# Editing an antibody Fv against an iron-molybdenum cofactor biosynthesis domain protein

The target is a dinitrogenase iron-molybdenum cofactor biosynthesis domain-containing protein, or possibly one domain of it. Its site comprises the end of a helix, the loop that follows, and neighboring strands and turns, with nonpolar and charged side chains close together.

Target sequence: MKRIALSTFNNRISSRLDSADEIQILTLKDKLVKKTETIRIIPSSPLDKIQQILELNPDVLICGGLTQLCDSKLKNSKINVIPWVKGNTEEVLKEFIEGRLSETELTSEKIN

Starting heavy-chain and light-chain variable domains: VH: QVQLVQSGAEVKKPGSSVKVSCKASGYTPNYYAINWVRQAPGQGLEWMGRVLMLIDEADYAEKFKKRVTITADKSTSTAYMELSSLRSEDTAVYYCARLAPGGYYFLYWGQGTLVTVSS VL: EIVLTQSPDFQSVTPKEKVTITCSANSAVSDIYWYQQKPDQSPKLWVHGTSNLASGVPSRFSGSGSGTDFTLTINSLEAEDAATYYCHHSDGFTSTFGGGTKVEIK

In silico complex, binder last:
């Protein structure tokens, strides 16, 4: 079983990870969603939000934009991070499972 | 751009196994799937299975699922296809392929690996 | 499981004549993809989404169809169009190909 976390806002991937209000954790077995959990992120500093995510310990995190500092903290963990993703959570999950999730190049202007 | 580079041709005896590699290069993140498609001489294309690179999870065509193992090494961006209990009818060119981003068609293909099974 | 049946298996066609290749699915599909393959080469995407020509594909090619019946047409066959053509369907997890149609110049 794999646990896939999506940083979400109103059923979409949150545009920025450090401003996300919730994490949806989907437990997958044999390409099927067996369980969905919605976790509210306690309003806090960006690094404290990342720590909350680390404690959830997902196998994969699918998120929007993230700062270099947040990225560095996540890279020191075993979590596989897919950043810079946009769109509806259901469609994003579908594209990930189907192995066709769109690649998004970071431009210098998207976050900074 | 994206390139899929496969290991070289192999000659195998019946009953043995073969392991073909497919290395992705270019600016490809590890969250795509690598698909395997074979083509026997003078025959059509036959889908064998796929692997999600990031989490090393595979799906197989029913015809092959008892003899094929498809795996991923995300640290090297390399997928592997291992076919066991080889028979002469397994002589084929084996391709790796990848769906277009956001699409349902194979935009990227490896160069193919000829596997010859003979005594 | 989707099964794609291509027809004909083989065509030998006079230059400048029309070529019609059919692909029939055993149940309705939303889209078919077409590939051209020349000897000793990997397949190349030719048509995607049933009717959209891939980059570099000449306008003499067209794709059409819906439901279970799909067609690839070459309005005026050129020598470089001699190849084998495959139809393809993917549900995102699995894929299936038609048996192929070999086109030769008469």

Residues are numbered sequentially along each chain, not by an antibody convention. All structures and binding outcomes here are computed rather than measured. Each mutant is compared with the parent sequence, meaning the best design up to that point.

## Heavy-chain Leu54Ile

The modeled interface after heavy-chain Leu54Ile is plausibly as stable as before. In CDR-H2, leucine rests against target Val60, Asn80 and Ile82. Isoleucine keeps these contacts and adds target Phe96, while heavy-chain Lys74 loses its hydrogen bond to target Asn80. This largely nonpolar patch seems to accept either branched side chain. Leucine stays.

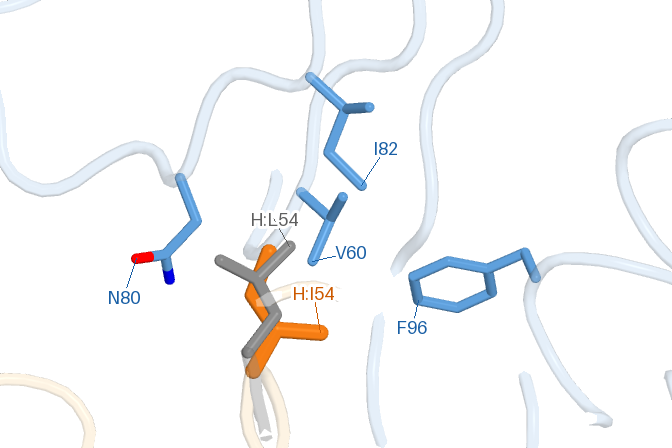
Heavy-chain Leu54Ile, with the old side chain in gray, the new one in orange, and target Val60, Asn80, Ile82 and Phe96 in blue. Dashes in these pictures mark polar contacts in a single prediction; the text goes by what most predictions agree on, which may be fewer bonds.

## Heavy-chain Tyr31Asn

According to the prediction, heavy-chain Tyr31Asn makes the binder no better or worse at holding the target. The CDR-H1 tyrosine lies against target Ile82, Leu101 and Glu103, whereas the smaller asparagine only grazes target Ile82 and Gly99. Losing the ring costs little, which suggests that its contacts contribute little here. The edit is not kept.

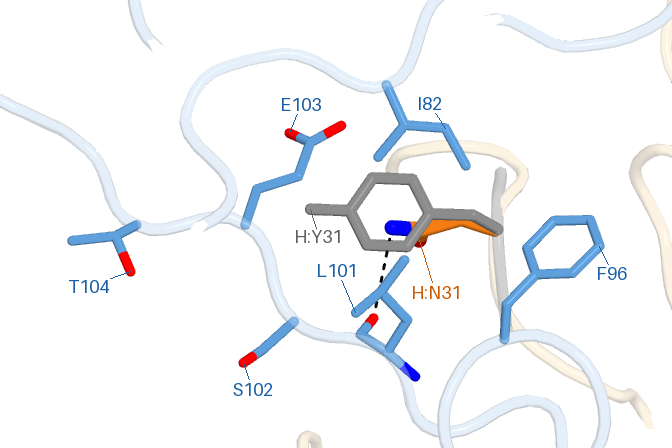
Heavy-chain Tyr31Asn near target Ile82, Phe96, Leu101 and Glu103.

## Heavy-chain Tyr104Arg

For the heavy-chain Tyr104Arg mutant, the computed verdict is an improved binder. The CDR-H3 tyrosine hydrogen-bonds to target Lys94, Glu98 and Arg100. Arginine instead forms a salt bridge with target Glu98, although it brings positive charge near the two basic residues. The salt bridge apparently outweighs that repulsion, and this mutant becomes the parent sequence.

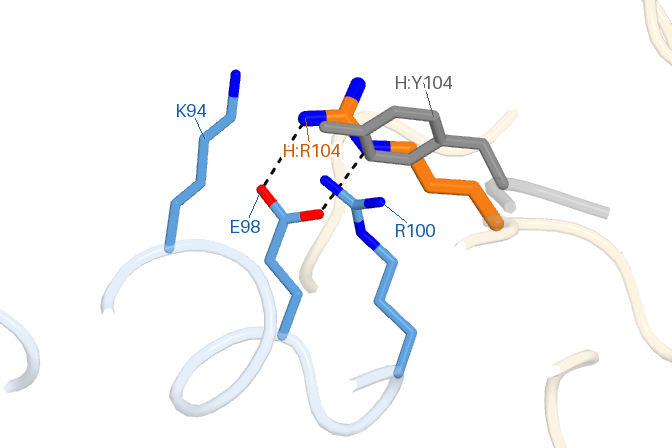
Heavy-chain Tyr104Arg beside target Lys94, Glu98 and Arg100.

## Heavy-chain Arg104Glu

When introduced into this binder, heavy-chain Arg104Glu is predicted to impair binding severely. The salt bridge to target Glu98 gives way to one with target Lys94, leaving the new carboxylate close to that of Glu98. Light-chain Phe93 also loses contact with target Glu98. Salt bridges are evidently not interchangeable, and complementing the target's glutamate seems to matter more. Arginine stays.

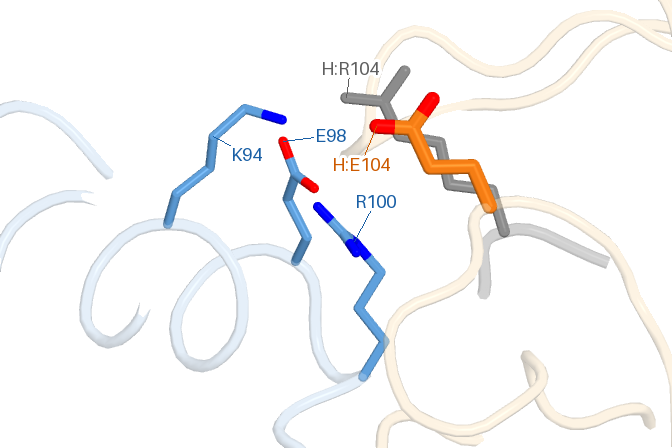
Heavy-chain Arg104Glu beside target Lys94, Glu98 and Arg100.

## Heavy-chain Tyr31His

Heavy-chain Tyr31His is expected to make the binder neither tighter nor looser than the parent sequence. Tyrosine here touches target Ile82, Phe96 and Leu101. Histidine keeps the first two, exchanges Leu101 for target Gly99, and hydrogen-bonds to the backbone of target Phe96. The trade appears even, and tyrosine remains.

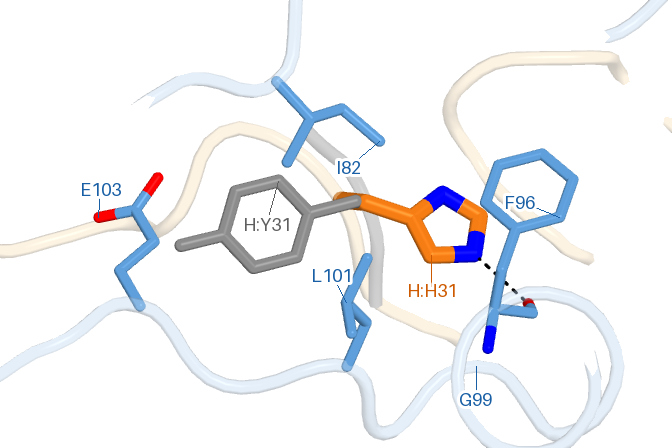
Heavy-chain Tyr31His with target Ile82, Phe96, Gly99, Leu101 and Glu103.

## Heavy-chain Ala58Thr

What is modeled in this case is heavy-chain Ala58Thr, and it appears to enhance binding. Both alanine and threonine at this CDR-H2 position only brush target Lys31, though heavy-chain Leu52 gains a contact with target Gly99. The branched threonine may adjust how the loop sits, but its own contacts do not explain the gain. The edit joins the parent sequence.

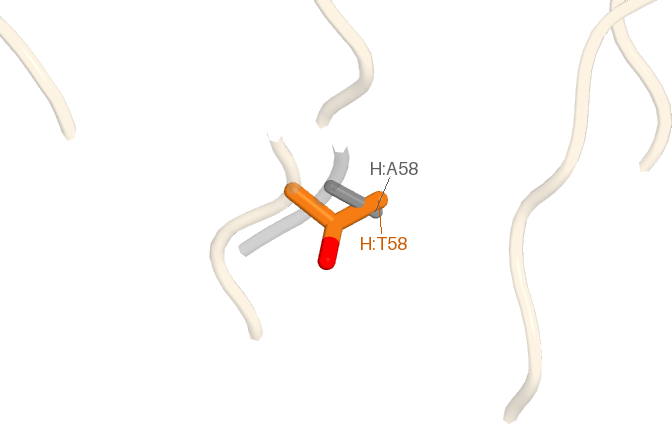
Heavy-chain Ala58Thr, with no target residue near enough to be drawn.

## Heavy-chain Tyr31Phe

The predicted interface after heavy-chain Tyr31Phe is about as stable as before. Tyrosine now touches target Ile82 and Leu101 and hydrogen-bonds to target Glu103. Phenylalanine touches all three but lacks the hydroxyl for that bond, which therefore seems dispensable. The parent sequence is unchanged.

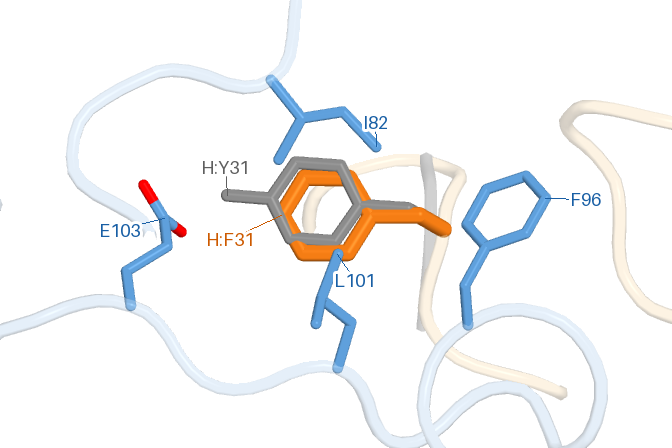
Heavy-chain Tyr31Phe with target Ile82, Phe96, Leu101 and Glu103.

## Heavy-chain Leu54Asp

According to the prediction, heavy-chain Leu54Asp makes the binder far worse at holding the target. Leucine covers target Val60, Asn80, Ile82 and Phe96. The mutant cannot be placed reliably on the target, so its contacts are unknown. A likely cause is the cost of stripping water from a carboxylate against a mostly nonpolar surface. Leucine is retained.

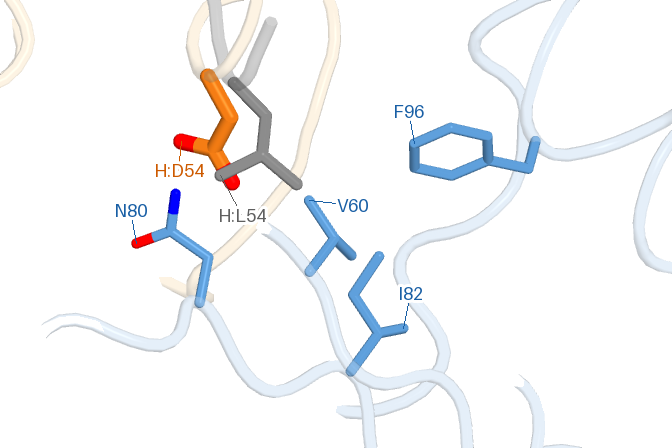
Heavy-chain Leu54Asp with target Val60, Asn80, Ile82 and Phe96.

## Heavy-chain Ile55Asp

For the heavy-chain Ile55Asp mutant, the computed verdict is a greatly impaired binder. This CDR-H2 isoleucine lies against target Lys2 and Phe96, and with aspartate no trustworthy arrangement of the complex emerges. Although an acid could in principle pair with the lysine, this position probably needs nonpolar contact with the aromatic ring and the lysine's hydrocarbon stem. Isoleucine stays.

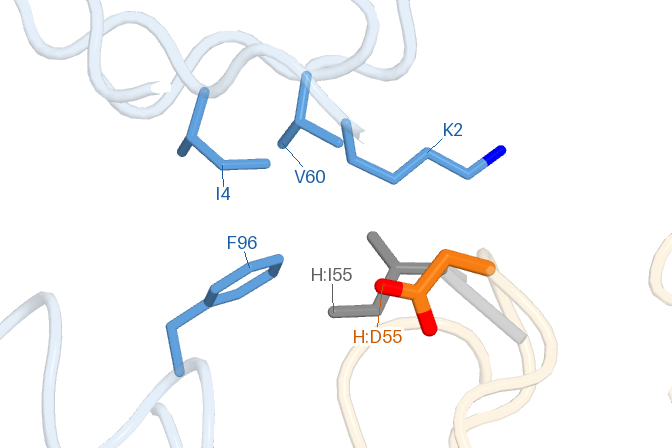
Heavy-chain Ile55Asp, overlaid on the pose of the parent sequence, with target Lys2, Ile4, Val60 and Phe96.

## Heavy-chain Tyr31His

When introduced into the current parent sequence, heavy-chain Tyr31His improves predicted binding. Like tyrosine, histidine touches target Ile82 and Leu101 and hydrogen-bonds to target Glu103. It also reaches target Phe96 and bonds to the backbone of target Leu101, while heavy-chain Tyr32 gains a hydrogen bond to target Glu103.

A compact ring with two nitrogens may suit this boundary between nonpolar and polar surface. The same edit is neutral before heavy-chain Thr58 is present, so its value seems to depend on context. Histidine is carried forward.

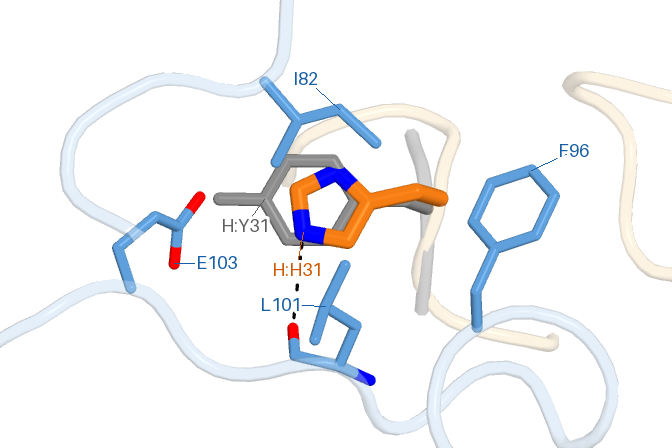
Heavy-chain Tyr31His with target Ile82, Phe96, Leu101 and Glu103.

## Heavy-chain Ala100Val

Heavy-chain Ala100Val is expected to give a looser binder than the parent sequence. The CDR-H3 alanine only skims target Arg100, and valine adds a faint contact with target Glu109. Heavy-chain Thr58 gains a backbone hydrogen bond to target Lys31, but heavy-chain His31 and Tyr32 both lose theirs to the backbone of target Leu101. The added bulk may disturb the fit of CDR-H1. Alanine stays.

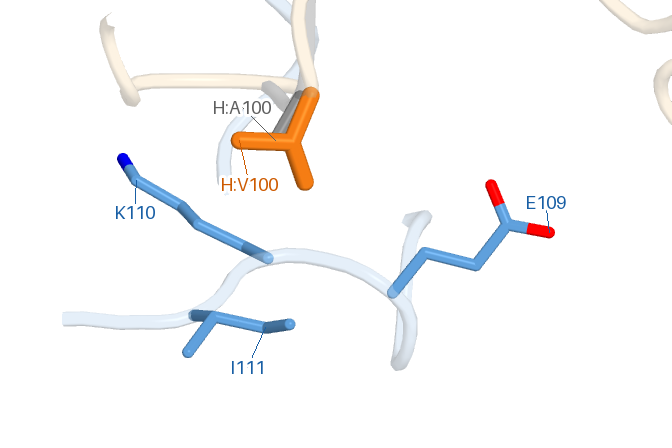
Heavy-chain Ala100Val near target Glu109, Lys110 and Ile111.

## Heavy-chain Gly103Asp

Modeled here is heavy-chain Gly103Asp, which appears to leave binding unaffected. Either residue at this CDR-H3 position has only marginal contact with target Arg100, and the aspartate forms no salt bridge. Heavy-chain Tyr32 loses its packing against target Leu101 and its bond to target Glu103, without evident cost. Glycine is retained.

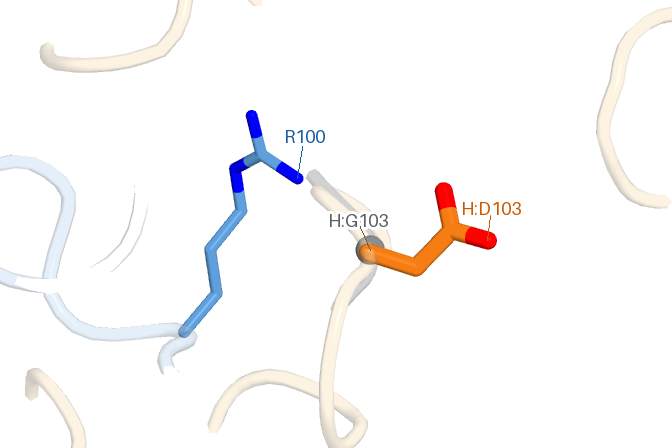
Heavy-chain Gly103Asp near target Arg100.

## Light-chain Asp31Asn

The computed interface after light-chain Asp31Asn is plausibly as stable as before. Neither residue at this CDR-L1 position contacts the target consistently, which probably explains why removing the charge matters so little. The edit is not kept.

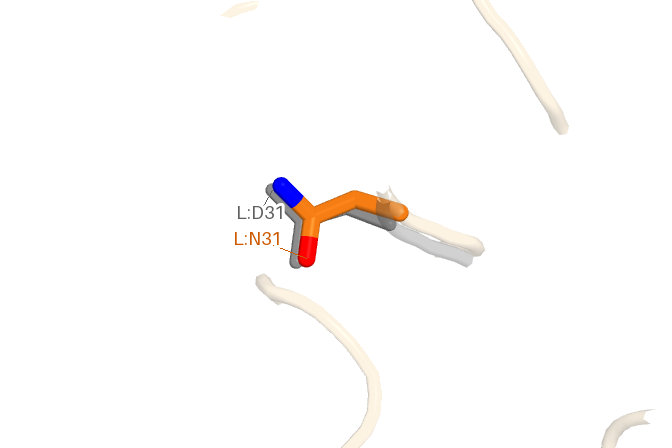
Light-chain Asp31Asn, with no target residue close enough to appear.

## Heavy-chain Asp59Ser

According to the prediction, heavy-chain Asp59Ser leaves the binder about as good at holding the target. A salt bridge from CDR-H2 to target Lys31 becomes a hydrogen bond. Heavy-chain Glu57 gains packing against the same lysine, and the backbone of heavy-chain Thr58 bonds to it, perhaps compensating for the lost charge pair. Aspartate stays.

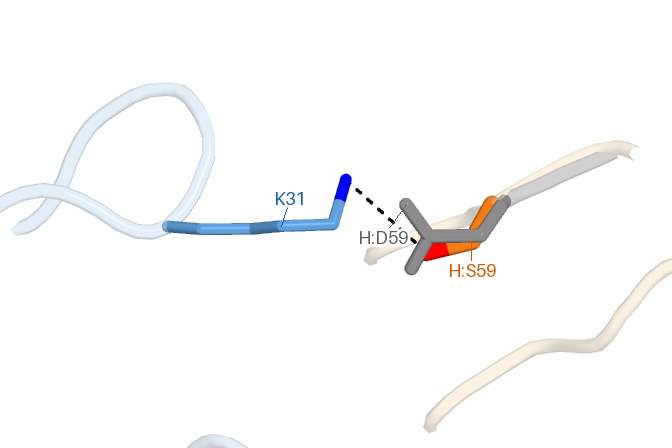
Heavy-chain Asp59Ser beside target Lys31.

## Light-chain Gly92Leu

For the light-chain Gly92Leu mutant, the predicted verdict is a severely impaired binder. The CDR-L3 glycine hardly reaches target Glu98, whereas leucine presses against it, and heavy-chain Tyr32 loses its bond to target Glu103. More contact need not help: leucine may crowd a charged group that heavy-chain Arg104 relies on, or strain a loop shaped around glycine. Glycine remains.

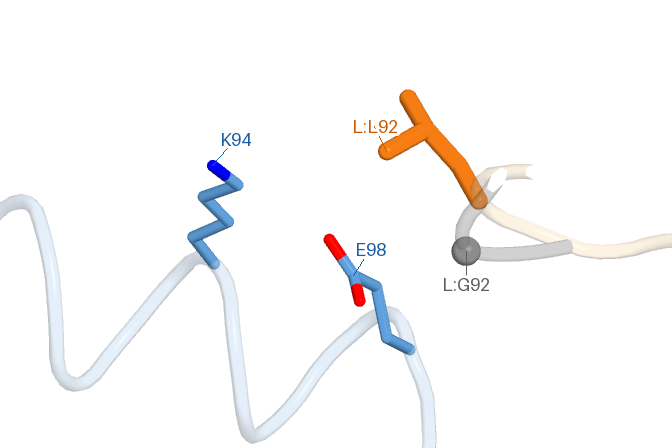
Light-chain Gly92Leu near target Lys94 and Glu98.

## Heavy-chain Leu54Arg

When introduced into this binder, heavy-chain Leu54Arg greatly impairs predicted binding. Of leucine's contacts with target Val60, Asn80, Ile82 and Phe96, arginine keeps only Ile82. Heavy-chain Tyr32 also loses interactions with target Leu101 and Glu103. Since isoleucine is tolerated and both charges fare badly, the patch appears to require a nonpolar partner. Leucine stays.

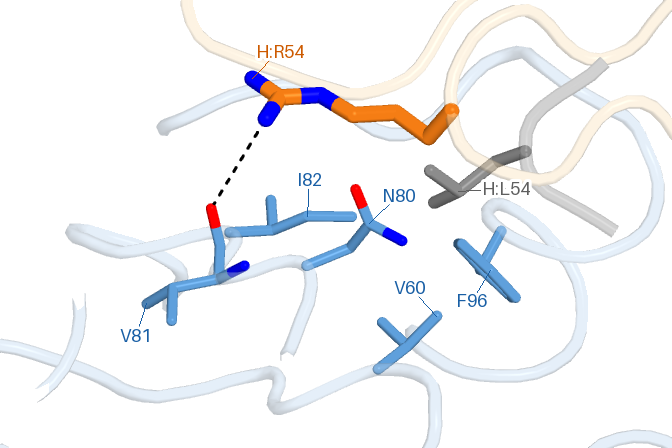
Heavy-chain Leu54Arg with target Val60, Asn80, Val81, Ile82 and Phe96.

## Heavy-chain Ala100His

Heavy-chain Ala100His is expected to make the binder much looser than the parent sequence. Histidine grazes target Arg100 as alanine does, adding only glancing contacts with target Glu109 and Lys110. Heavy-chain Tyr32 loses its bond to target Glu103, and heavy-chain Leu52 its contact with target Gly99. As with valine, a larger side chain seems to unsettle other contacts while offering little itself. Alanine is retained.

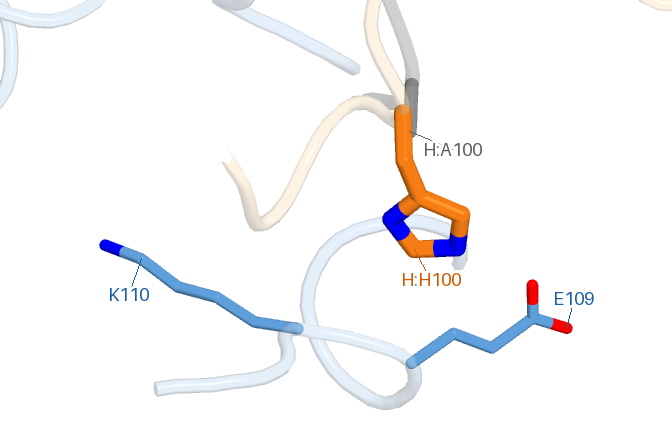
Heavy-chain Ala100His near target Glu109 and Lys110.

## Heavy-chain Gly102Arg

What is modeled in this case is heavy-chain Gly102Arg, and it appears to leave binding unchanged. The hydrogen bonds from this CDR-H3 backbone position to target Arg100 persist, and arginine adds a salt bridge with target Glu95. However, heavy-chain His31 and Tyr32 lose their bonds to the backbone of target Leu101, possibly canceling the gain. The edit is not kept.

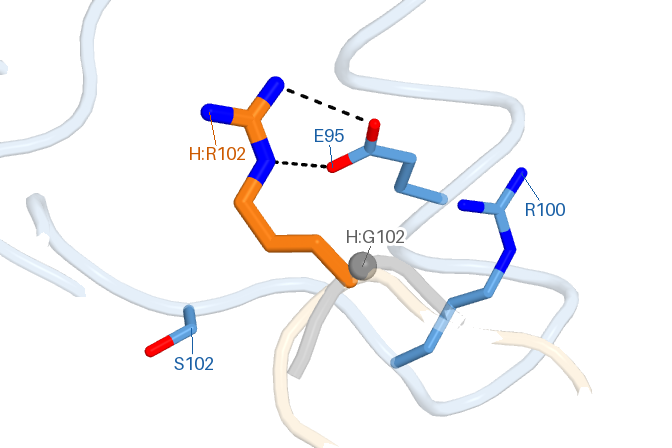
Heavy-chain Gly102Arg with target Glu95, Arg100 and Ser102.

## The design and its interface

The best design carries heavy-chain Tyr31His, Ala58Thr and Tyr104Arg, and is predicted to bind far better than the starting antibody.

Its sequence: VH: QVQLVQSGAEVKKPGSSVKVSCKASGYTPNHYAINWVRQAPGQGLEWMGRVLMLIDETDYAEKFKKRVTITADKSTSTAYMELSSLRSEDTAVYYCARLAPGGRYFLYWGQGTLVTVSS VL: EIVLTQSPDFQSVTPKEKVTITCSANSAVSDIYWYQQKPDQSPKLWVHGTSNLASGVPSRFSGSGSGTDFTLTINSLEAEDAATYYCHHSDGFTSTFGGGTKVEIK

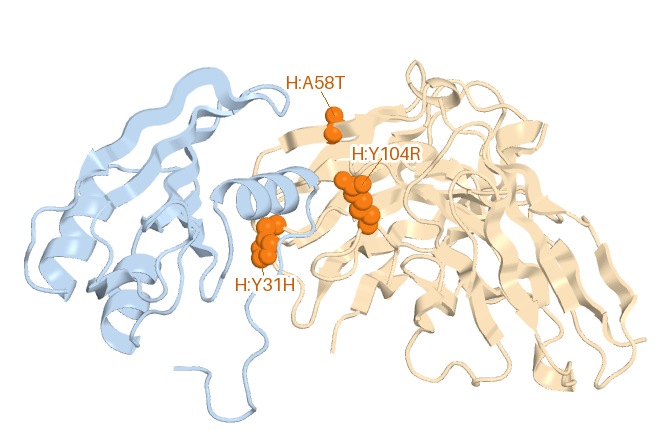
The whole complex, with the target in pale blue, the binder in pale orange, and the side chains changed by heavy-chain Tyr31His, Ala58Thr and Tyr104Arg as orange spheres.

The predictions favor a binder that meets the target's nonpolar patch, around Val60, Ile82 and Phe96, with aliphatic side chains: leucine or isoleucine at heavy-chain position 54 and isoleucine at 55. They favor arginine at heavy-chain position 104 to pair with target Glu98. Heavy-chain position 31 is tolerant, but histidine, bonding to target Leu101 and Glu103, is preferred once heavy-chain Thr58 is present. That threonine helps for reasons the contacts leave unclear.

The modeled interface also includes backbone hydrogen bonds from heavy-chain Ala33 and Gly102 to target Gly99 and Arg100, respectively, and contacts from heavy-chain Arg50 and light-chain Phe93 to target Ile97 and Glu98, although no mutant isolates their contributions.

The predictions disfavor either charge at heavy-chain position 54, an acid at heavy-chain position 55 or 104, and added bulk at heavy-chain Ala100 or light-chain Gly92. Against this target, they favor nonpolar side chains on the patch, a positive charge facing target Glu98, and small residues where the binder's loops seem to have little room.